Nanobody design against the head-tail adaptor protein of Sphingomonas sp. Leaf67

The nanobody covered a surface of strands and loops on the head-tail adaptor protein, where exposed isoleucines and leucines lay alongside glutamates and an arginine. Every structure and binding outcome described here was computed, and none was measured.

Target sequence: MDPFAMAIDAQYRAPGSVAADYWAGGGTLPPVPVRIIRSRPDRIERFAGFQIDVRTETFEVRRSEVAQPVIGDLIAVGDERFEVLIEPQIDVEGLSWIMLAEPRA

Starting nanobody: QVQLVESGGGLVQAGGSLRLSCAASGSVSGIVKMGWYRQAPGKQREVVATSTIAGIESYADSVKGRFTISRDNDKNTVDLQMNNLKPEDTADYYCRALKLIALFRVVAYWGQGTQVTVSS

The two are predicted to dock like this:
Amino acid sequence: MDPFAMAIDAQYRAPGSVAADYWAGGGTLPPVPVRIIRSRPDRIERFAGFQIDVRTETFEVRRSEVAQPVIGDLIAVGDERFEVLIEPQIDVEGLSWIMLAEPRA
Amino acid sequence: QVQLVESGGGLVQAGGSLRLSCAASGSVSGIVKMGWYRQAPGKQREVVATSTIAGIESYADSVKGRFTISRDNDKNTVDLQMNNLKPEDTADYYCRALKLIALFRVVAYWGQGTQVTVSS
């Protein structure tokens, strides 16, 4: 087994990961249970004359669990739902997807 | 900076139709999502319909089959065709644009809103 794949898999078993459902095809396909690592974004800078609050999160999921994530996919964590906003980025090892998403009602 | 101007609101009888329009101007490059939200008195603002730059459309369950979102990338507009209007559709309607300003950084812009009143 690839040592980098073993290290990534161990990270997704650690307490910093959470269970989620992944809804491909913009929520049109059946959900697939996955493990994710979620991060709140860094502090968003306020613009002069505009106070724009954007509540986004960054989600990481193993490529072995989601092969081709796209804009519009949904991530459900408990009763929270998030929609992928930009083209997912692969990590430097090619093993995990990094996704920026915003809450969806 | 992005400026959003809504138009097309008004008073309409139940069963009628209205078309809302939102025009975006300013630095419109990098807008990845536009949509319509509404807020009835005493209620929280809710999503009505959205359209992404990839063409993914999403609708609230309460408006599916009655409302249609459309986007014109040449004119930087997003319209909401509202058919078979019901009194519960009465609200202030707001346009929102979500703009990517750096890798993994987005900001939201809101219009000032347009009032829709649906009478029985």

Residues were numbered sequentially along each chain, not by an antibody scheme. All three of the nanobody's binding loops, CDR1, CDR2 and CDR3, met the target at the start. Each round applied one or more swaps to the parent, meaning the best design so far.

1. The first round combined T52V in CDR2 with R96Q, F104L and V107I in CDR3. T52 had rested on target I71, R96 had formed a salt bridge with target E102, F104 had packed against target I86, Q89, I98 and L100, and V107 had met target I52. The variant scored below the parent. It had no reliable pose, so the lost charge and lost aromatic ring were only candidate causes.

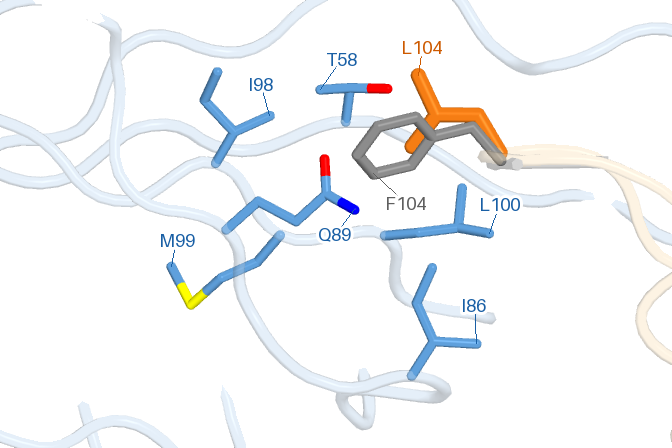
F104L near target I86, Q89, I98 and L100, with the old side chain gray, the new one orange and target residues blue. Dashes in these pictures mark polar contacts in a single prediction; only those that persist from model to model count as bonds in the text.

2. L100F put an aromatic ring in place of a CDR3 leucine that had leaned on target I86. This design scored below the parent. Its placement on the target was uncertain, leaving no contacts to explain the drop. A rigid ring may have fitted this spot less readily than leucine.

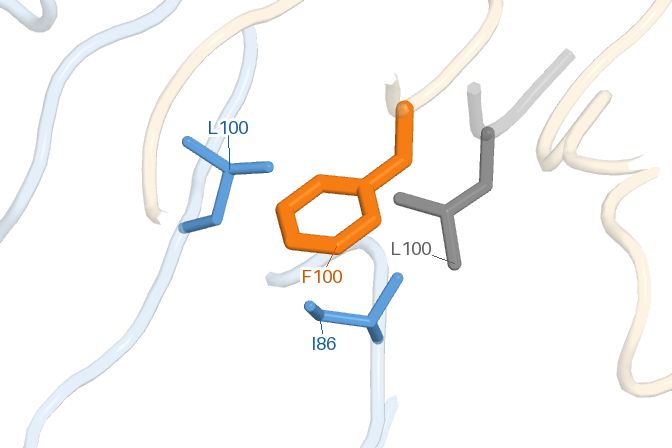
The binder's L100F swap beside target I86 and L100.

3. K33I, L98H, F104Y and V107K went in together. K33 in CDR1 had bridged to target E83 and E102, while L98, F104 and V107 had covered target L85, the patch around I98, and I52, respectively. The result fell below the parent, with no dependable pose. Removing a paired charge and bringing polar groups onto nonpolar surface could both have hurt.

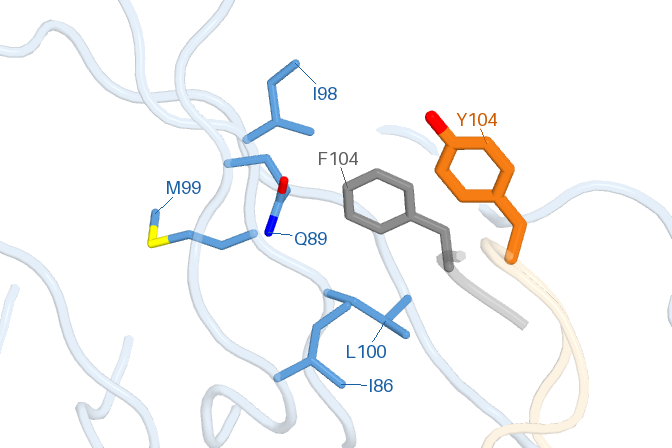
F104Y overlaid on the parent's pose, with target I86, Q89, I98 and L100.

4. K33R was paired with S58I in CDR2. The lysine had engaged target E83 and E102, and the serine had hydrogen-bonded to target R104. The pair scored below the parent and could not be placed with confidence. Arginine kept the charge but changed its geometry, while isoleucine had no hydroxyl to offer, so either might have been responsible.

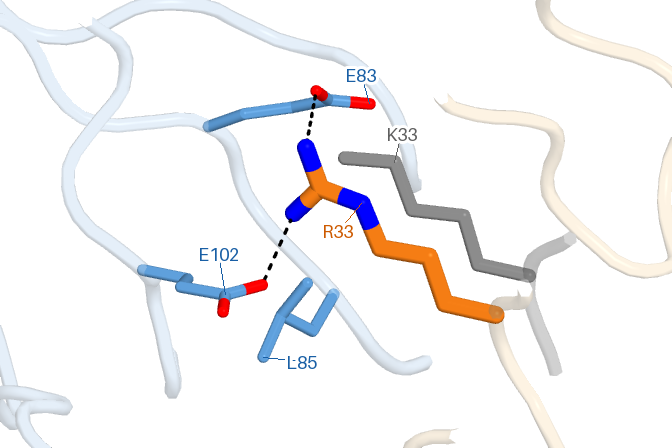
K33R with target E83, L85 and E102.

5. I56Y enlarged a CDR2 residue that had only grazed target I71. It scored about level with the parent and was not kept. The tyrosine lay against target G26 and G72, but this added contact apparently brought no net benefit.

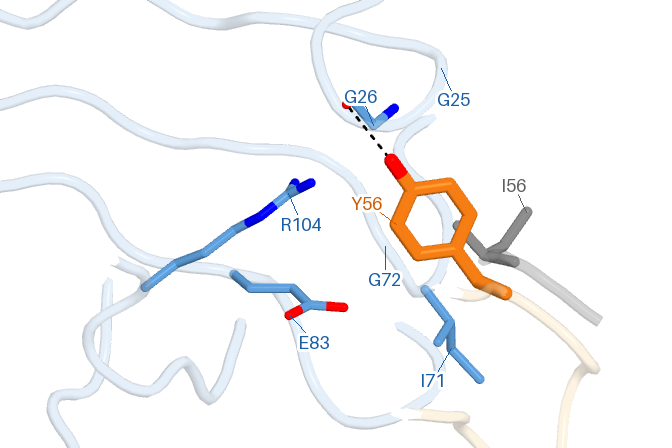
I56Y among target G26, I71, G72 and E83.

6. R96H changed only the CDR3 arginine that had paired with target E102. The histidine variant scored below the parent, and its pose was unresolved. Histidine is shorter and mostly uncharged at neutral pH, so loss of the salt bridge was the likely cause, consistent with the neutral glutamine in round 1.

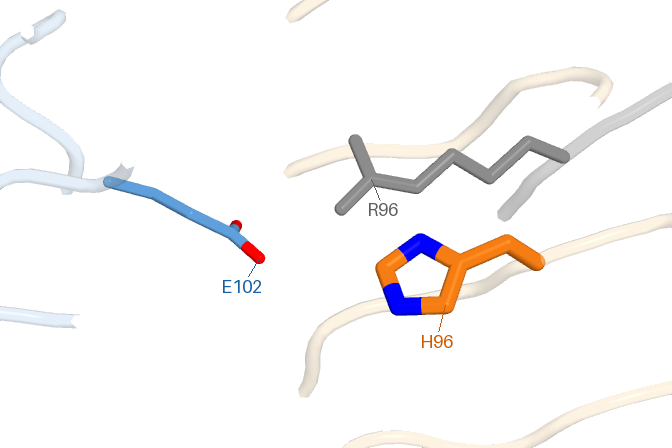
R96H next to target E102.

7. F104N and V106A shrank two CDR3 side chains. F104 had sat on target I86, Q89, I98 and L100, while V106 had brushed target V54, T56, L85 and L100. Together they scored below the parent. No trustworthy pose emerged, although a small amide and a methyl group would be expected to cover this largely nonpolar surface poorly.

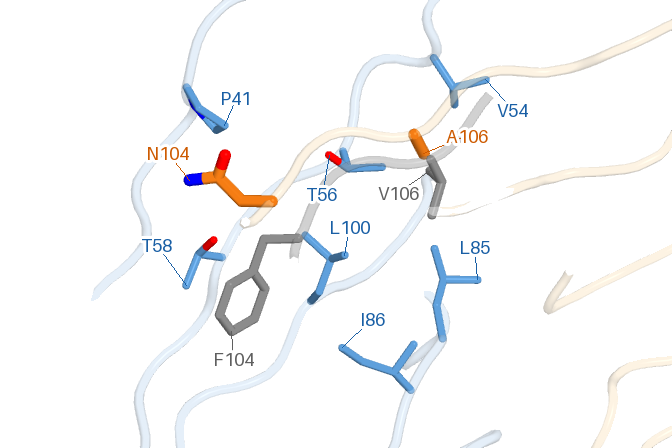
F104N and V106A with target V54, T56, L85, I86 and L100.

8. R105Y and A108E altered two lightly engaged CDR3 positions. R105 had skimmed target E45 and L100, and A108 had just reached target I52 and V54. The variant scored above the parent and replaced it. Y105 packed against target F47, as did binder A102, and binder I101 and V107 gained contact with target F50. E108 sat near the like charge of target D53. Better coverage of the two phenylalanines plausibly outweighed that repulsion, though neither swap was tested alone.

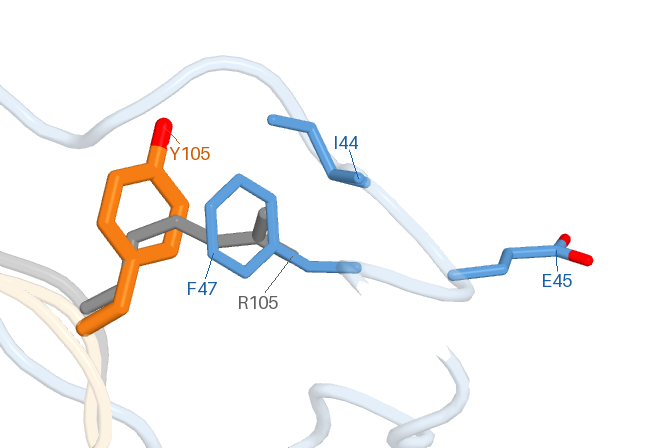
R105Y beside target I44, E45 and F47.

9. I56T placed a smaller, more polar residue where isoleucine had made glancing contact with target G26, I71, G72 and E83. It scored above the parent and was carried forward. The threonine settled against target G72, and binder L98 gained contact with target E102. Since tyrosine had also reached G72 without benefit, the gain may have come from threonine's compact fit at a partly polar site.

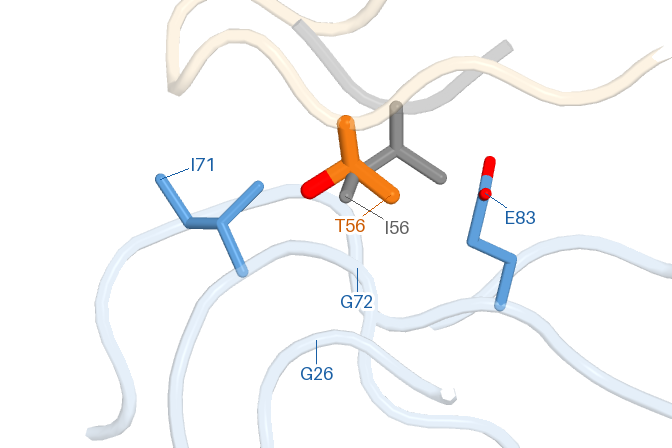
I56T with target G26, I71, G72 and E83.

10. F104Y, this time alone, added a hydroxyl to the ring lying on target I86, I98 and L100. The change put the design below the parent. The tyrosine instead met target P41 and T58, with a backbone hydrogen bond to target T56. Binder V106 also gained target T56, but binder L100 lost target I86. The hydroxyl probably suited the nonpolar patch poorly, and the new contacts did not appear to repay the shift.

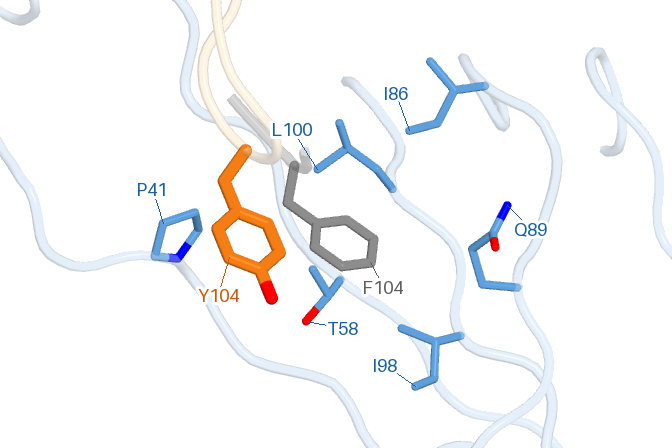
F104Y among target P41, T58, I86, I98 and L100.

11. Y105L and E108A replaced residues that, in the current parent, rested on target I44 and V54, respectively. The variant scored on a par with the parent, which was retained. L105 only brushed target L100, and A108 made faint contact with target D53 and V54. The thinner contacts did not explain the tie, which suggested that the tyrosine and glutamate were not themselves essential.

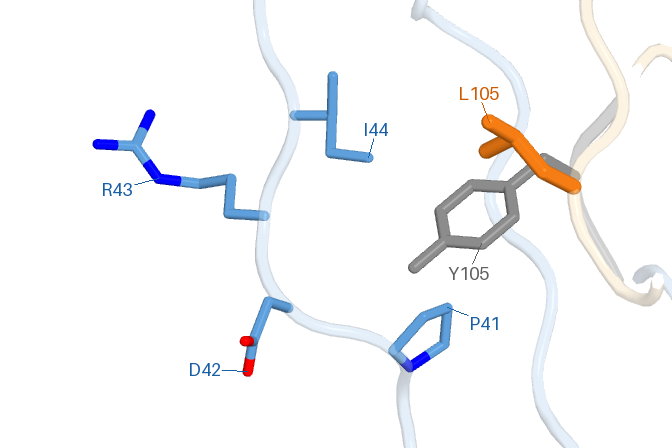
Y105L near target P41, D42, R43 and I44.

12. S29P and G30N in CDR1 were combined with E57T in CDR2 and Y105I in CDR3. Of the old residues, only Y105 had a steady partner, target I44. This set scored above the parent, and all four swaps were kept. I105 packed against target F47, T57 lightly touched target R104, and P29 and N30 made no lasting contact. Nonpolar packing, a stiffer CDR1 or removal of a charge might each have contributed.

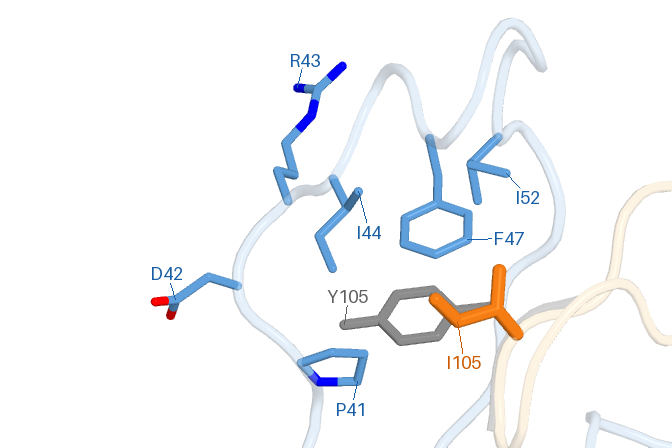
Y105I with target I44, F47 and I52.

13. F104T came with E108L. F104 had covered target I86, Q89, I98 and L100, and E108 had rested on target V54, close to D53. The design scored far below the parent and had no credible pose. Any relief of charge repulsion was probably overwhelmed by loss of the ring, although the leucine could also have done harm.

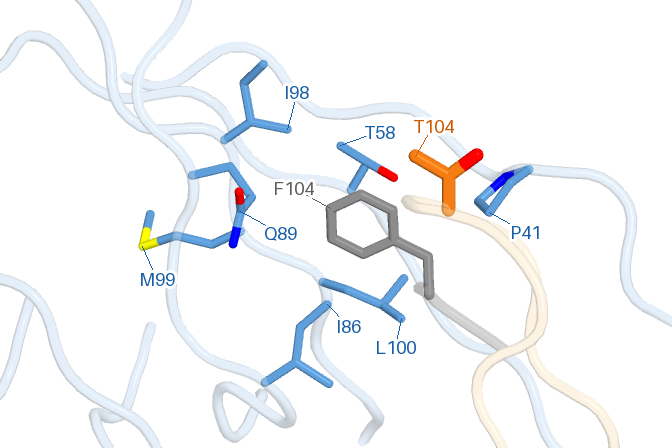
F104T near target I86, Q89, I98 and L100.

14. The swaps here were T56S, L100Y, L103F and I105L, at positions that had contacted target G72, I86, Q89 and F47, in that order. They scored below the parent. Y100 reached target I86 and L100, and L105 held target F47, but S56 kept only light contacts and F103 had no steady partner. Binder S58 lost its hydrogen bond to target R104, and binder I101 and A102 came off target F50 and F47. The bulkier rings may have displaced CDR3, in keeping with round 2.

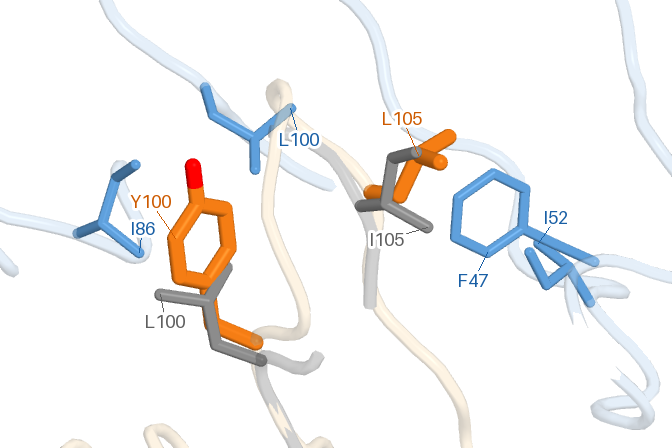
The binder's I105L and L100Y swaps with target F47, I52, I86 and L100.

15. S58R, R96V, L103I and F104H were made together. S58 had hydrogen-bonded to target R104, R96 had paired with target E102, L103 had met target Q89, and F104 had occupied the patch around target I98. The variant landed far below the parent, without a well-defined pose. Plausible causes included an arginine facing another arginine, a missing salt bridge and a polar ring on nonpolar surface.

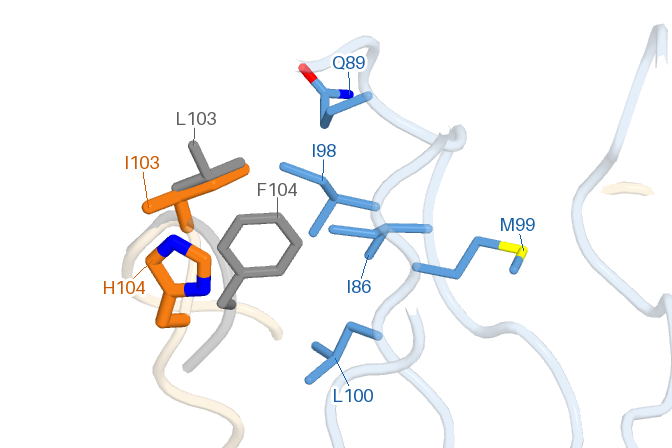
F104H and L103I overlaid on the parent's pose, with target I86, Q89, I98 and L100.

16. T57I changed a CDR2 threonine that had only just reached target R104. It scored about the same as the parent and was not adopted. The isoleucine found no steady contact, suggesting that the threonine's light touch had contributed little.

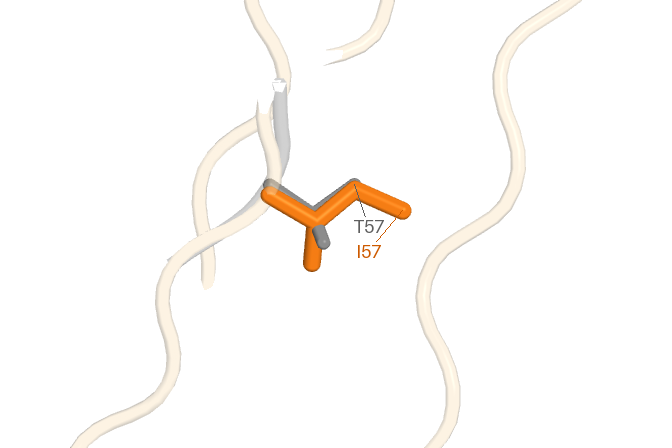
T57I, with no target residue near enough to be drawn.

17. I53L and S58Q both lay in CDR2. I53 had grazed target I71, while S58 had both packed against and hydrogen-bonded to target R104. The pair scored far below the parent. L53 had no steady contact, yet Q58 kept both interactions with target R104, so the contacts did not account for so large a drop. The longer glutamine or the altered branching at position 53 may have disturbed the loop.

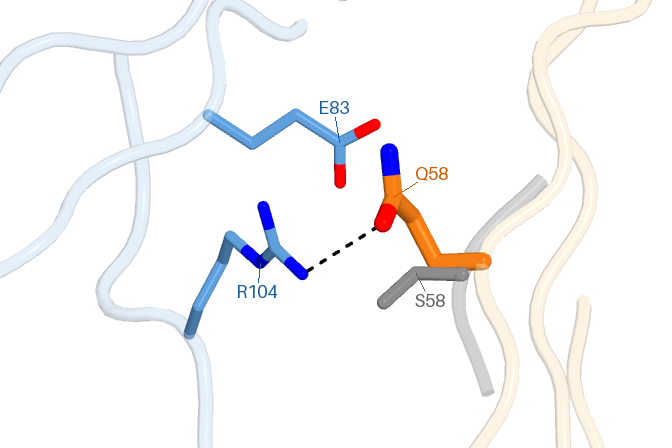
S58Q beside target E83 and R104.

18. A54M, T56N, F104M and E108W spanned CDR2 and CDR3. A54 and T56 had lain against target I71 and G72, F104 against target I86, Q89, I98 and L100, and E108 against target V54 near D53. This combination scored far below the parent, and its position on the target was unsettled. Crowding by three larger side chains and loss of the phenyl ring were both possible reasons.

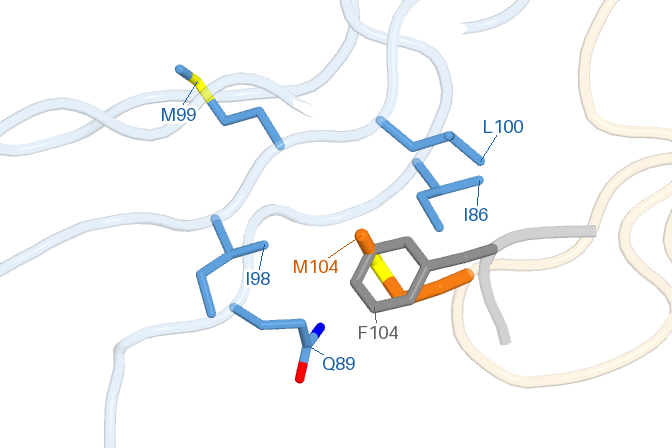
F104M with target I86, Q89, I98 and L100.

The best design was the one from round 12. It differed from the start by S29P, G30N, I56T, E57T, R105I and A108E, scored far above it, and had a confidently predicted interface.

Final nanobody: QVQLVESGGGLVQAGGSLRLSCAASGSVPNIVKMGWYRQAPGKQREVVATSTIAGTTSYADSVKGRFTISRDNDKNTVDLQMNNLKPEDTADYYCRALKLIALFIVVEYWGQGTQVTVSS

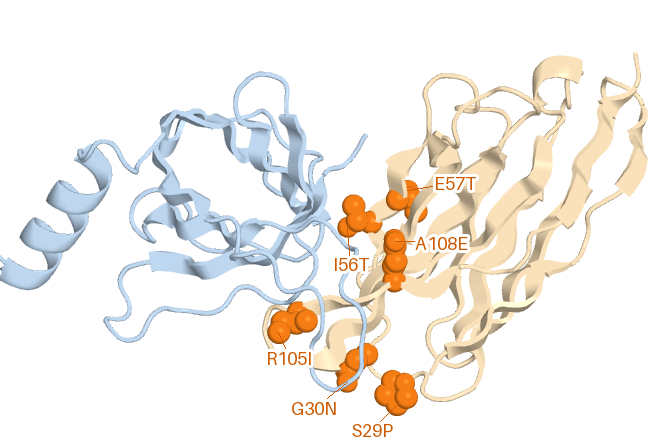
The final complex, with the target pale blue, the binder pale orange and side chains that differ from the start as orange spheres.

The predictions favored a largely nonpolar CDR3, with binder F104 on target I86, Q89, I98 and L100, and binder L100 on target I86. Every variant that replaced F104 scored below its parent, though only tyrosine was tested alone. The improved designs also covered target F47 and F50, ultimately through binder I101, A102, I105 and V107. Position 105 accommodated several hydrophobic side chains, while the glutamate at 108, near target D53, was never shown to help by itself.

Beside this packing, the predictions favored keeping binder K33 against target E83 and E102, R96 against target E102, and the small hydroxyl side chain of S58 against target R104. Only R96 was supported by a single swap. Compact CDR2 residues suited target I71 and G72, with threonine preferred at binder position 56. The changes to avoid were polar or smaller residues at binder position 104, aromatic rings at 100, loss of the positive charge at 96 and, less certainly, replacement of K33 or a larger side chain at 58.